Scientist: The target is a bacterial cold shock domain protein. Its site is a sheet with exposed aromatic side chains, bordered by arginine-bearing loops. The binder is an antibody Fv.

Target: MPRGVIKYFSERRGYGFIECDTDQRIFVHHSEIKGEGYRTLREGQVVRFDVRESKRGLEAVNVHKL

Starting Fv: VH: QVQLQESGPGLVKPSETLSLTCTVSGGSVSSSNYIWGWIRQPPGKGLEWIGSINDNGKTTYNPSLKSRVTISVDTSKNQFSLKMNSMTAADTAVYYCARYKVEIIDIQLGIALDYIDYWGQGTLVTVSS VL: QSALTQPPSVSGAPGQRVAISCTGSSANIGPGSLVHWYQQLPRTAPKLLIYGGNKRASGVPDRFSGSQSGTSASLVITGLQPEDEADYFCQSVDNRLEADVFGTGTKVTVL

Co-folded model of the target and the binder:
């Protein structure tokens, strides 16, 4: 499972971006956040996830907070 | 195809609570990637955002109104609602409900949108002193 | 929580070109916060005209175009028609506050 750091997350919009390195961003939707409680992330949060490719770029699935 | 319709009283007394409901047809209030919001327009003036609620249940509010505003969703009725406490004459306005579409344009560049794609017809609320 | 600045009015004869500016700041206009435009005909609700800075909503004629650069945006109407007489509002999001910011509004008058 790849790891990354949350660079941006908007609770209003319900999504954010994970960075694994400076040239790669991965989209994360709140519905993919696993675990109990309110599905949200904060800038600087380390996560583990799977990657799916879409027309718009890379998207995270099965996102776990570490 | 989606339609939004505001309902509620057109007249509210000073200090009382406004309650408005927006009924959504042709779509679901629970659909992902949409935000449901309230905007008002005092007569002859511009648009003021009141607040919104997303499909994750997160509310966000105009900081100047936050202390007296509550937005909620009733998924069983396909509706979302506005409560605004402590109404004054300055709150007289046309109140609109709205749907925002959240759209990702480019993940790598970090470009995304949230824009109002449907407005309700608006309902005039008068606060009579 | 400042409004986006628009001129209060612009006017033109039928067939002419008018432009409406929308000025913000780095907090609310830029690559992370694109500008949308709404047309409000007299006594009606606003409707979406332009989104994402330059994309036309469904059914909007080609004579409407949008652009943005830096912390400003522009709506241009070419071939001005009598039915274009309306109020026009720009809108963006302040990403720190996660709050809508509307423009002050521009009345377009067709002479």
């Amino acid at each position: 499972m790849p790891r990354g750091v949350i660079k941006y997350f908007s609770e209003r919009r319900g999504y954010g971006f994970i960075e694994c390195d400076t040239d790669q961003r991965i989209f994360v939707h709140h519905s993919e956040i696993k675990g109990e409680g309110y599905r949200t992330l904060r800038e600087g949060q380390v996560v583990r996830f799977d990657v799916r490719e879409s027309k718009r770029g890379l998207e995270a699935v099965n996102v776990h907070k570490l | 195809q989606v339609q939004l319709q505001e309902s509620g009283p057109g007249l509210v007394k000073p200090s009382e609570t406004l309650s408005l409901t927006c009924t959504v047809s042709g779509g679901s209030v629970s659909s992902s990637n949409y935000i449901w919001g309230w905007i008002r327009q005092p007569p002859g003036k511009g648009l003021e955002w009141i607040g919104s609620i997303n499909d994750n249940g997160k509310t966000t509010y105009n900081p100047s109104l936050k202390s007296r505003v509550t937005i909620s969703v009733d998924t069983s009725k396909n509706q979302f609602s506005l409560k605004m406490n402590s109404m004054t004459a300055a709150d007289t306005a046309v109140y609109y409900c709205a749907r925002y579409k959240v759209e990702i344009i480019d993940i790598q560049l970090g470009i995304a949108l949230d824009y109002i794609d449907y407005w309700g017809q608006g309902t005039l609320v008068t606060v009579s002193s | 929580q400042s409004a986006l600045t628009q001129p209060p009015s612009v006017s033109g004869a039928p067939g002419q070109r008018v432009a409406i500016s929308c000025t913000g700041s780095s907090a609310n206009i830029g690559p992370g916060s694109l500008v949308h435009w709404y047309q409000q005909l007299p006594r009606t609700a606003p409707k979406l005209l332009i989104y994402g800075g330059n994309k036309r909503a469904s059914g909007v004629p080609d004579r409407f175009s949008g652009s943005q650069s830096g912390t400003s945006a522009s709506l241009v109407i070419t071939g001005l028609q009598p039915e274009d007489e309306a109020d026009y509002f720009c809108q963006s999001v302040d990403n720190r506050l996660e709050a809508d910011v509307f423009g002050t509004g521009t009345k377009v008058t067709v002479l």

Colleague: The structures and outcomes here are model predictions, and experiments might disagree. Binder residues carry HC or LC, for heavy or light chain, and the rest are the target's. Numbering runs sequentially along each chain.

Scientist: True or false: HC I104A with HC A112H, both in CDR-H3, weakens binding.

Colleague: False, predicted binding is stronger, so this candidate becomes the parent. HC A104 gives up R56 but reaches F17 and hydrogen-bonds to Y15 through its backbone. HC 112, which touched only Y15, now hydrogen-bonds to it and also meets Y8, R13 and F17. A polar ring plausibly suits this aromatic patch, though either mutation could be responsible.

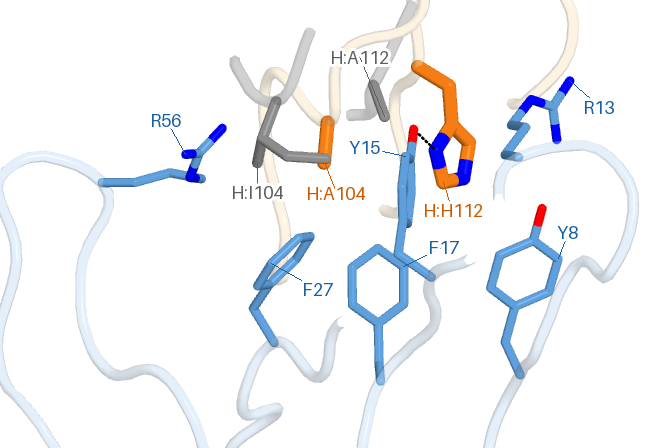
HC I104A and HC A112H near Y8, Y15, F17 and F27, with old side chains gray, new ones orange and target residues blue. Each close-up shows one of several predicted models, with close polar atoms joined by dashes; the text counts only contacts that most of the models share.

Scientist: Would HC V102R with LC E98R make a weaker binder?

Colleague: Yes, far weaker in the prediction, with no reliable binding pose. In the parent, HC V102 rests against R13, and LC E98 hydrogen-bonds to S10 and the backbone of E11 and R12. Added arginines probably repel this already positive loop.

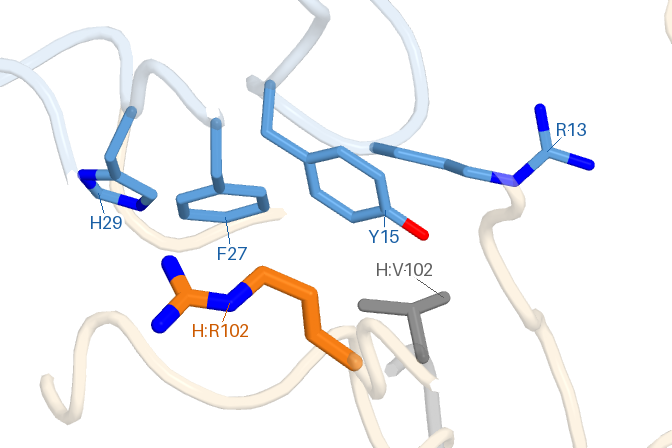
HC V102R with R13, Y15, F27 and H29.

Scientist: Which binds more tightly, the parent or a candidate with HC A104G and HC G110L?

Colleague: The parent is expected to. HC L110 turns a glancing contact with F17 and R25 into packing, but HC G104 lets go of Y15, F17 and F27, and HC E103 loses its bond to Y15. Glycine may leave the loop too flexible.

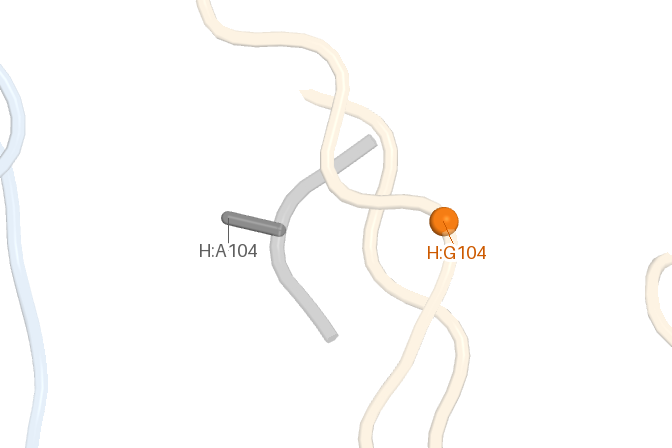
HC A104G, with the old binder laid onto the new pose and no target residue close enough to draw.

Scientist: How do HC N56F and HC K58Y, in CDR-H2, affect the favourability of binding?

Colleague: Computed favourability goes down. HC N56 hydrogen-bonds to H30, Y38 and the R39 backbone, whereas phenylalanine only leans on G14 and H30. HC Y58 still touches E11 but cannot keep lysine's salt bridge. This edge seems to need polar partners.

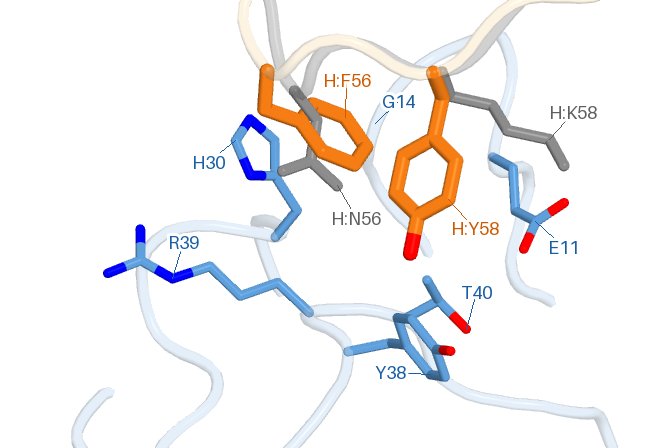
HC N56F and HC K58Y with E11, H30, Y38 and R39.

Scientist: Do HC N56E and HC H112F make the binder stick better?

Colleague: No, modelled binding is much worse. HC E56 keeps the bond to H30 but loses those to Y38 and R39. HC F112 lies against Y15, F17 and F27, leaving Y8 and R13, and cannot hydrogen-bond to Y15. A ring alone may not replace histidine.

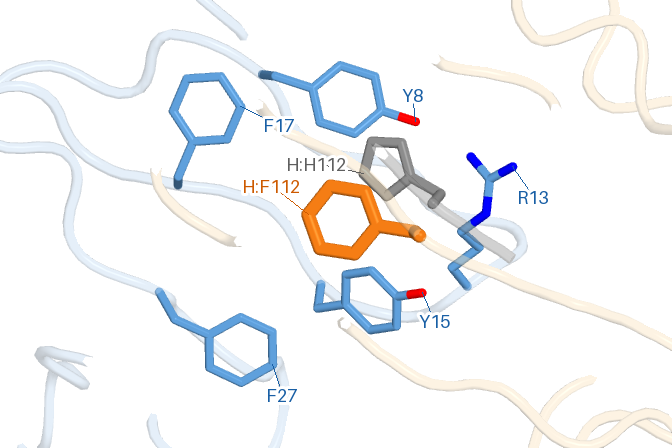
HC H112F with Y8, R13, Y15, F17 and F27.

Scientist: Is a candidate with HC E103G and LC N95T tighter or looser?

Colleague: Looser, by prediction. HC 103 bonds to Y15 through its backbone, which glycine preserves. LC T95, in CDR-L3, loses asparagine's hydrogen bond to R13. That loss or a floppier CDR-H3 could be the cause.

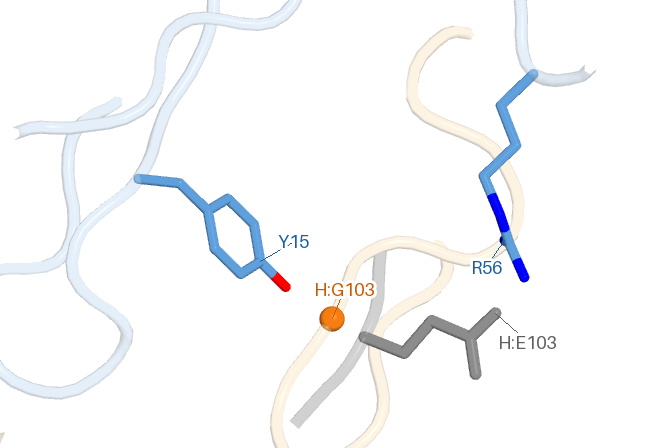
HC E103G with Y15 and R56.

Scientist: True or false: combining HC D55I, HC N56D, HC E103K and HC I107T weakens binding.

Colleague: True, it is predicted to be far weaker. HC I55 forfeits aspartate's hydrogen bond to H30, and HC D56 loses asparagine's bonds to Y38 and R39. HC T107 slips off F27, while HC K103 keeps the backbone bond to Y15. The thinned CDR-H2 network is a likely contributor.

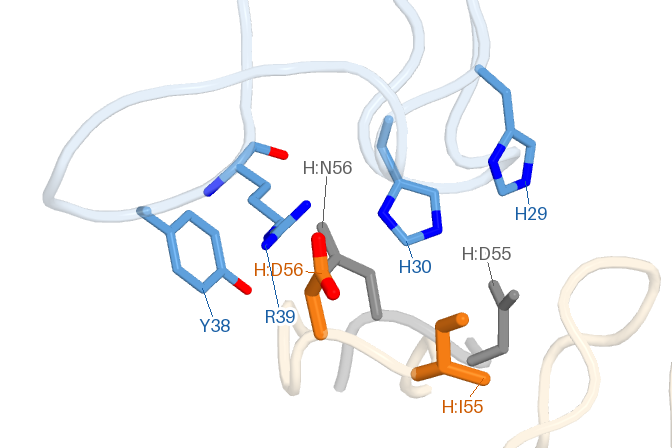
HC N56D and HC D55I with H29, H30, Y38 and R39.

Scientist: Would HC I35W with HC D114Y weaken it?

Colleague: Yes, predicted binding falls sharply, and no trustworthy pose emerges. In the parent, HC I35 in CDR-H1 touches R12, and HC D114 forms salt bridges with R12 and R13. Tyrosine removes that charge, and the bulky rings may crowd the loop.

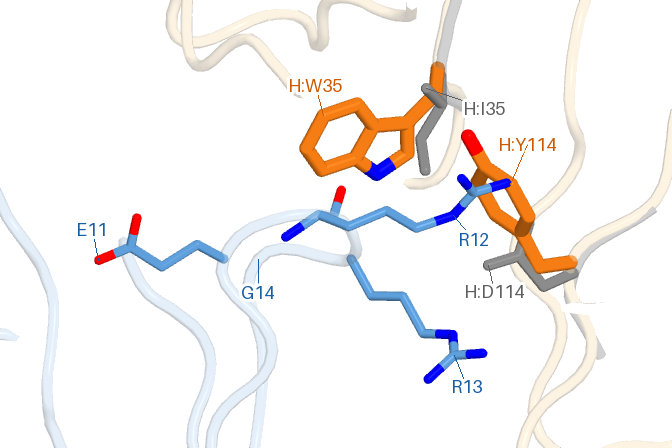
HC D114Y and HC I35W laid onto the parent's pose, with E11, R12, R13 and G14.

Scientist: Compare HC K101Y plus HC I107V with the parent. Which binds more tightly?

Colleague: The candidate does in the prediction, and becomes the parent. HC V107 keeps F17 and R25 and trades F27 for I26, so a smaller hydrophobic group seems to fit. HC 101 makes no lasting target contact before or after. These contacts don't clearly explain the gain.

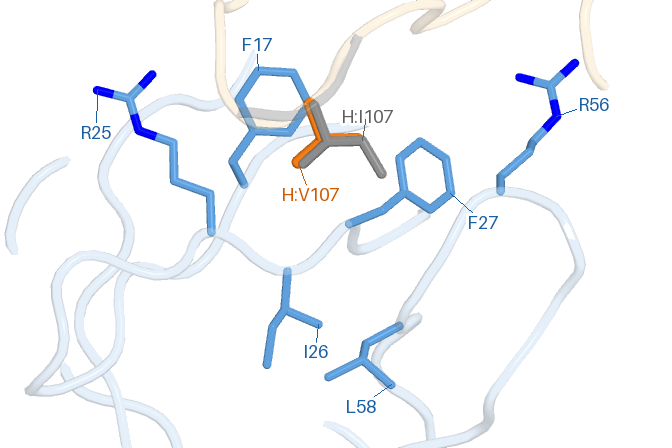
HC I107V with F17, R25, I26 and F27.

Scientist: What do HC I35L, HC G57L, LC N28S and LC L97S do to the favourability of binding?

Colleague: It is computed to rise, and all four carry forward. HC L35 touches R12 as isoleucine did, HC L57 newly grazes Y38, and both LC positions stay off the target. LC E98 gains a bond to Y8 but loses bonds to the E11 and R12 backbone, and LC N95 releases R13. No single cause stands out.

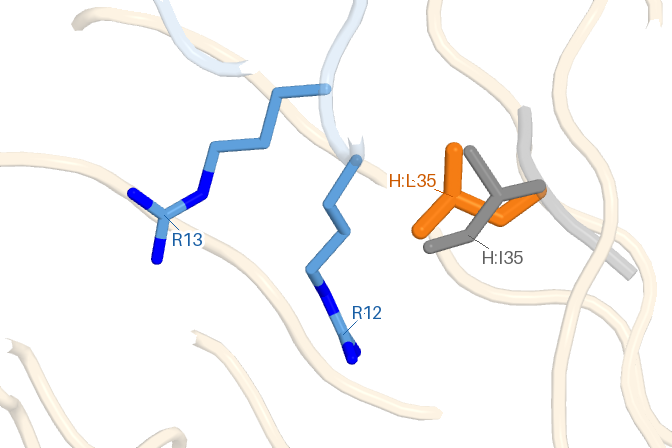
HC I35L with R12 and R13.

Scientist: Do HC H112V and LC E98L improve its grip?

Colleague: No, expected binding is worse. HC V112 keeps R13 and Y15 but loses Y8, F17 and the hydrogen bond to Y15. LC L98 stays against R12 but gives up glutamate's bonds to Y8 and S10 and its salt bridge with R13. Hydrophobic contact apparently cannot replace these polar links.

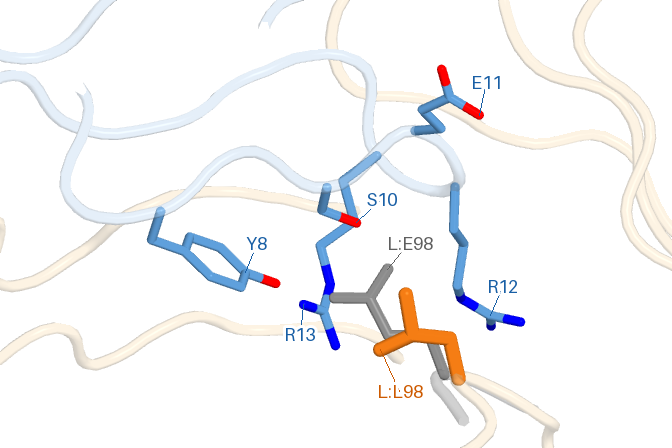
LC E98L with Y8, S10, R12 and R13.

Scientist: Tighter or looser with HC K58E and HC A104R?

Colleague: The model says looser. HC E58 gains a bond to T40 but faces E11 with like charge where lysine made a salt bridge. HC R104 pairs with E59, yet sits near positive R56 and loses F17 and its backbone bond to Y15. The repulsions may outweigh the new partners.

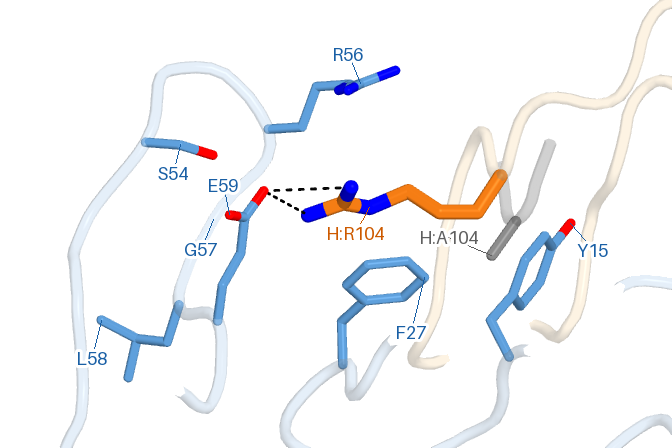
HC A104R with Y15, F27, R56 and E59.

Scientist: True or false: HC L35H, HC D55Y, HC H112T and LC E98D together weaken binding.

Colleague: True, greatly so in the prediction, which finds no dependable pose. The parent uses these positions to hold R12, H30, the aromatic patch and the loop around S10. Even aspartate, which keeps the charge, might be too short, but the blame cannot be divided.

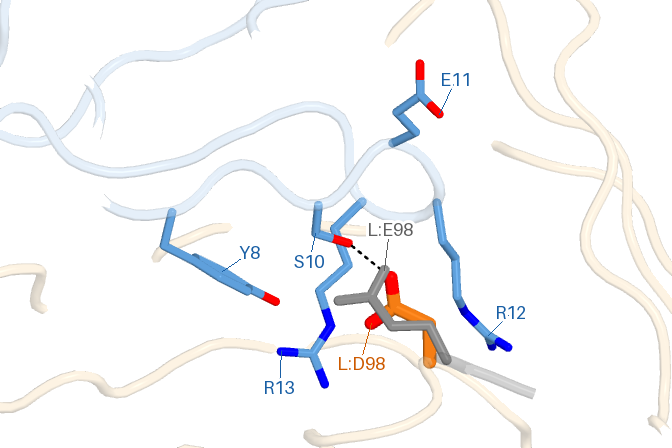
LC E98D with Y8, S10, R12 and R13.

Scientist: Would HC D55A, HC K58E, HC G110Q and LC V93W give a weaker binder?

Colleague: Yes, a much weaker one is predicted. HC A55 loses H30, and HC E58 again puts negative charge beside E11. New hydrogen bonds from HC E58 to Y38 and HC Q110 to R25 evidently don't compensate. LC W93 touches R12 as valine did, while HC V102 and HC D114 stop packing against R13.

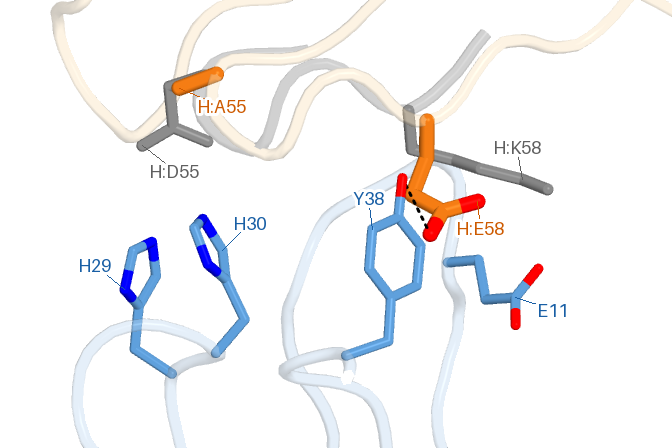
HC K58E and HC D55A with E11, H29, H30 and Y38.

Scientist: Which binds more tightly, the parent or a candidate with HC L57G, HC H112S, LC R96S and LC A99E?

Colleague: The parent, as modelled. HC S112 keeps R13 and the hydrogen bond to Y15 but loses Y8 and F17, suggesting that the bond alone is insufficient. HC G57 no longer brushes Y38. LC 96 stays off the target and LC 99 still only skims R12, though LC D100 loses its salt bridge there.

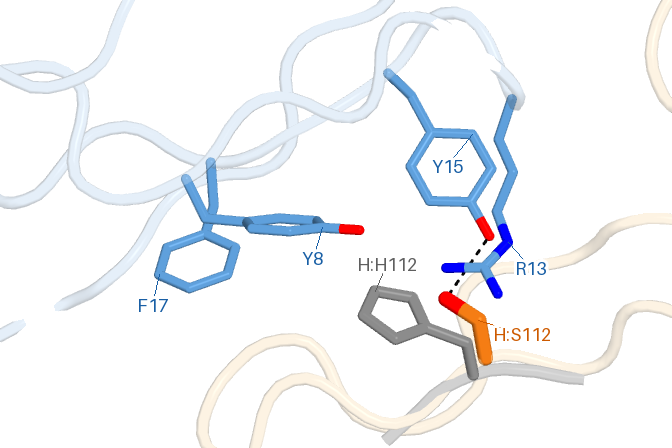
HC H112S with Y8, R13, Y15 and F17.

Scientist: Which design comes out best overall?

Colleague: The one carrying HC I35L, HC G57L, HC K101Y, HC I104A, HC I107V, HC A112H, LC N28S and LC L97S. It is predicted to bind far better than the start, with a confidently modelled interface.

Final Fv: VH: QVQLQESGPGLVKPSETLSLTCTVSGGSVSSSNYLWGWIRQPPGKGLEWIGSINDNLKTTYNPSLKSRVTISVDTSKNQFSLKMNSMTAADTAVYYCARYYVEAIDVQLGIHLDYIDYWGQGTLVTVSS VL: QSALTQPPSVSGAPGQRVAISCTGSSASIGPGSLVHWYQQLPRTAPKLLIYGGNKRASGVPDRFSGSQSGTSASLVITGLQPEDEADYFCQSVDNRSEADVFGTGTKVTVL

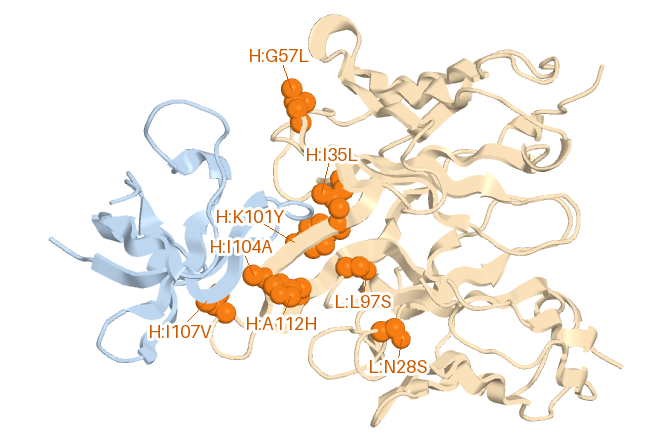
The final complex, with the target pale blue, the binder pale orange and side chains that differ from the start as orange spheres.

Scientist: So what does this target want from a binder?

Colleague: Mutations always came in groups, so preferences at single positions are inferences. On the aromatic sheet, the predictions favor histidine at HC 112, which both packs and hydrogen-bonds, alanine at HC 104, and a compact hydrophobic residue such as valine at HC 107.

Around R12 and R13, they favor the acids HC D114, LC E98 and LC D100, flanked by aliphatic side chains at HC 35, HC 102 and LC 93. In CDR-H2, they favor HC D55 and HC N56 for hydrogen bonds around H30, Y38 and R39, and positive HC K58 opposite E11.

They argue against positive charge or bulky rings beside R12 and R13, an acid facing E11, glycine or arginine at HC 104, and trading the polar anchors for hydrophobic side chains.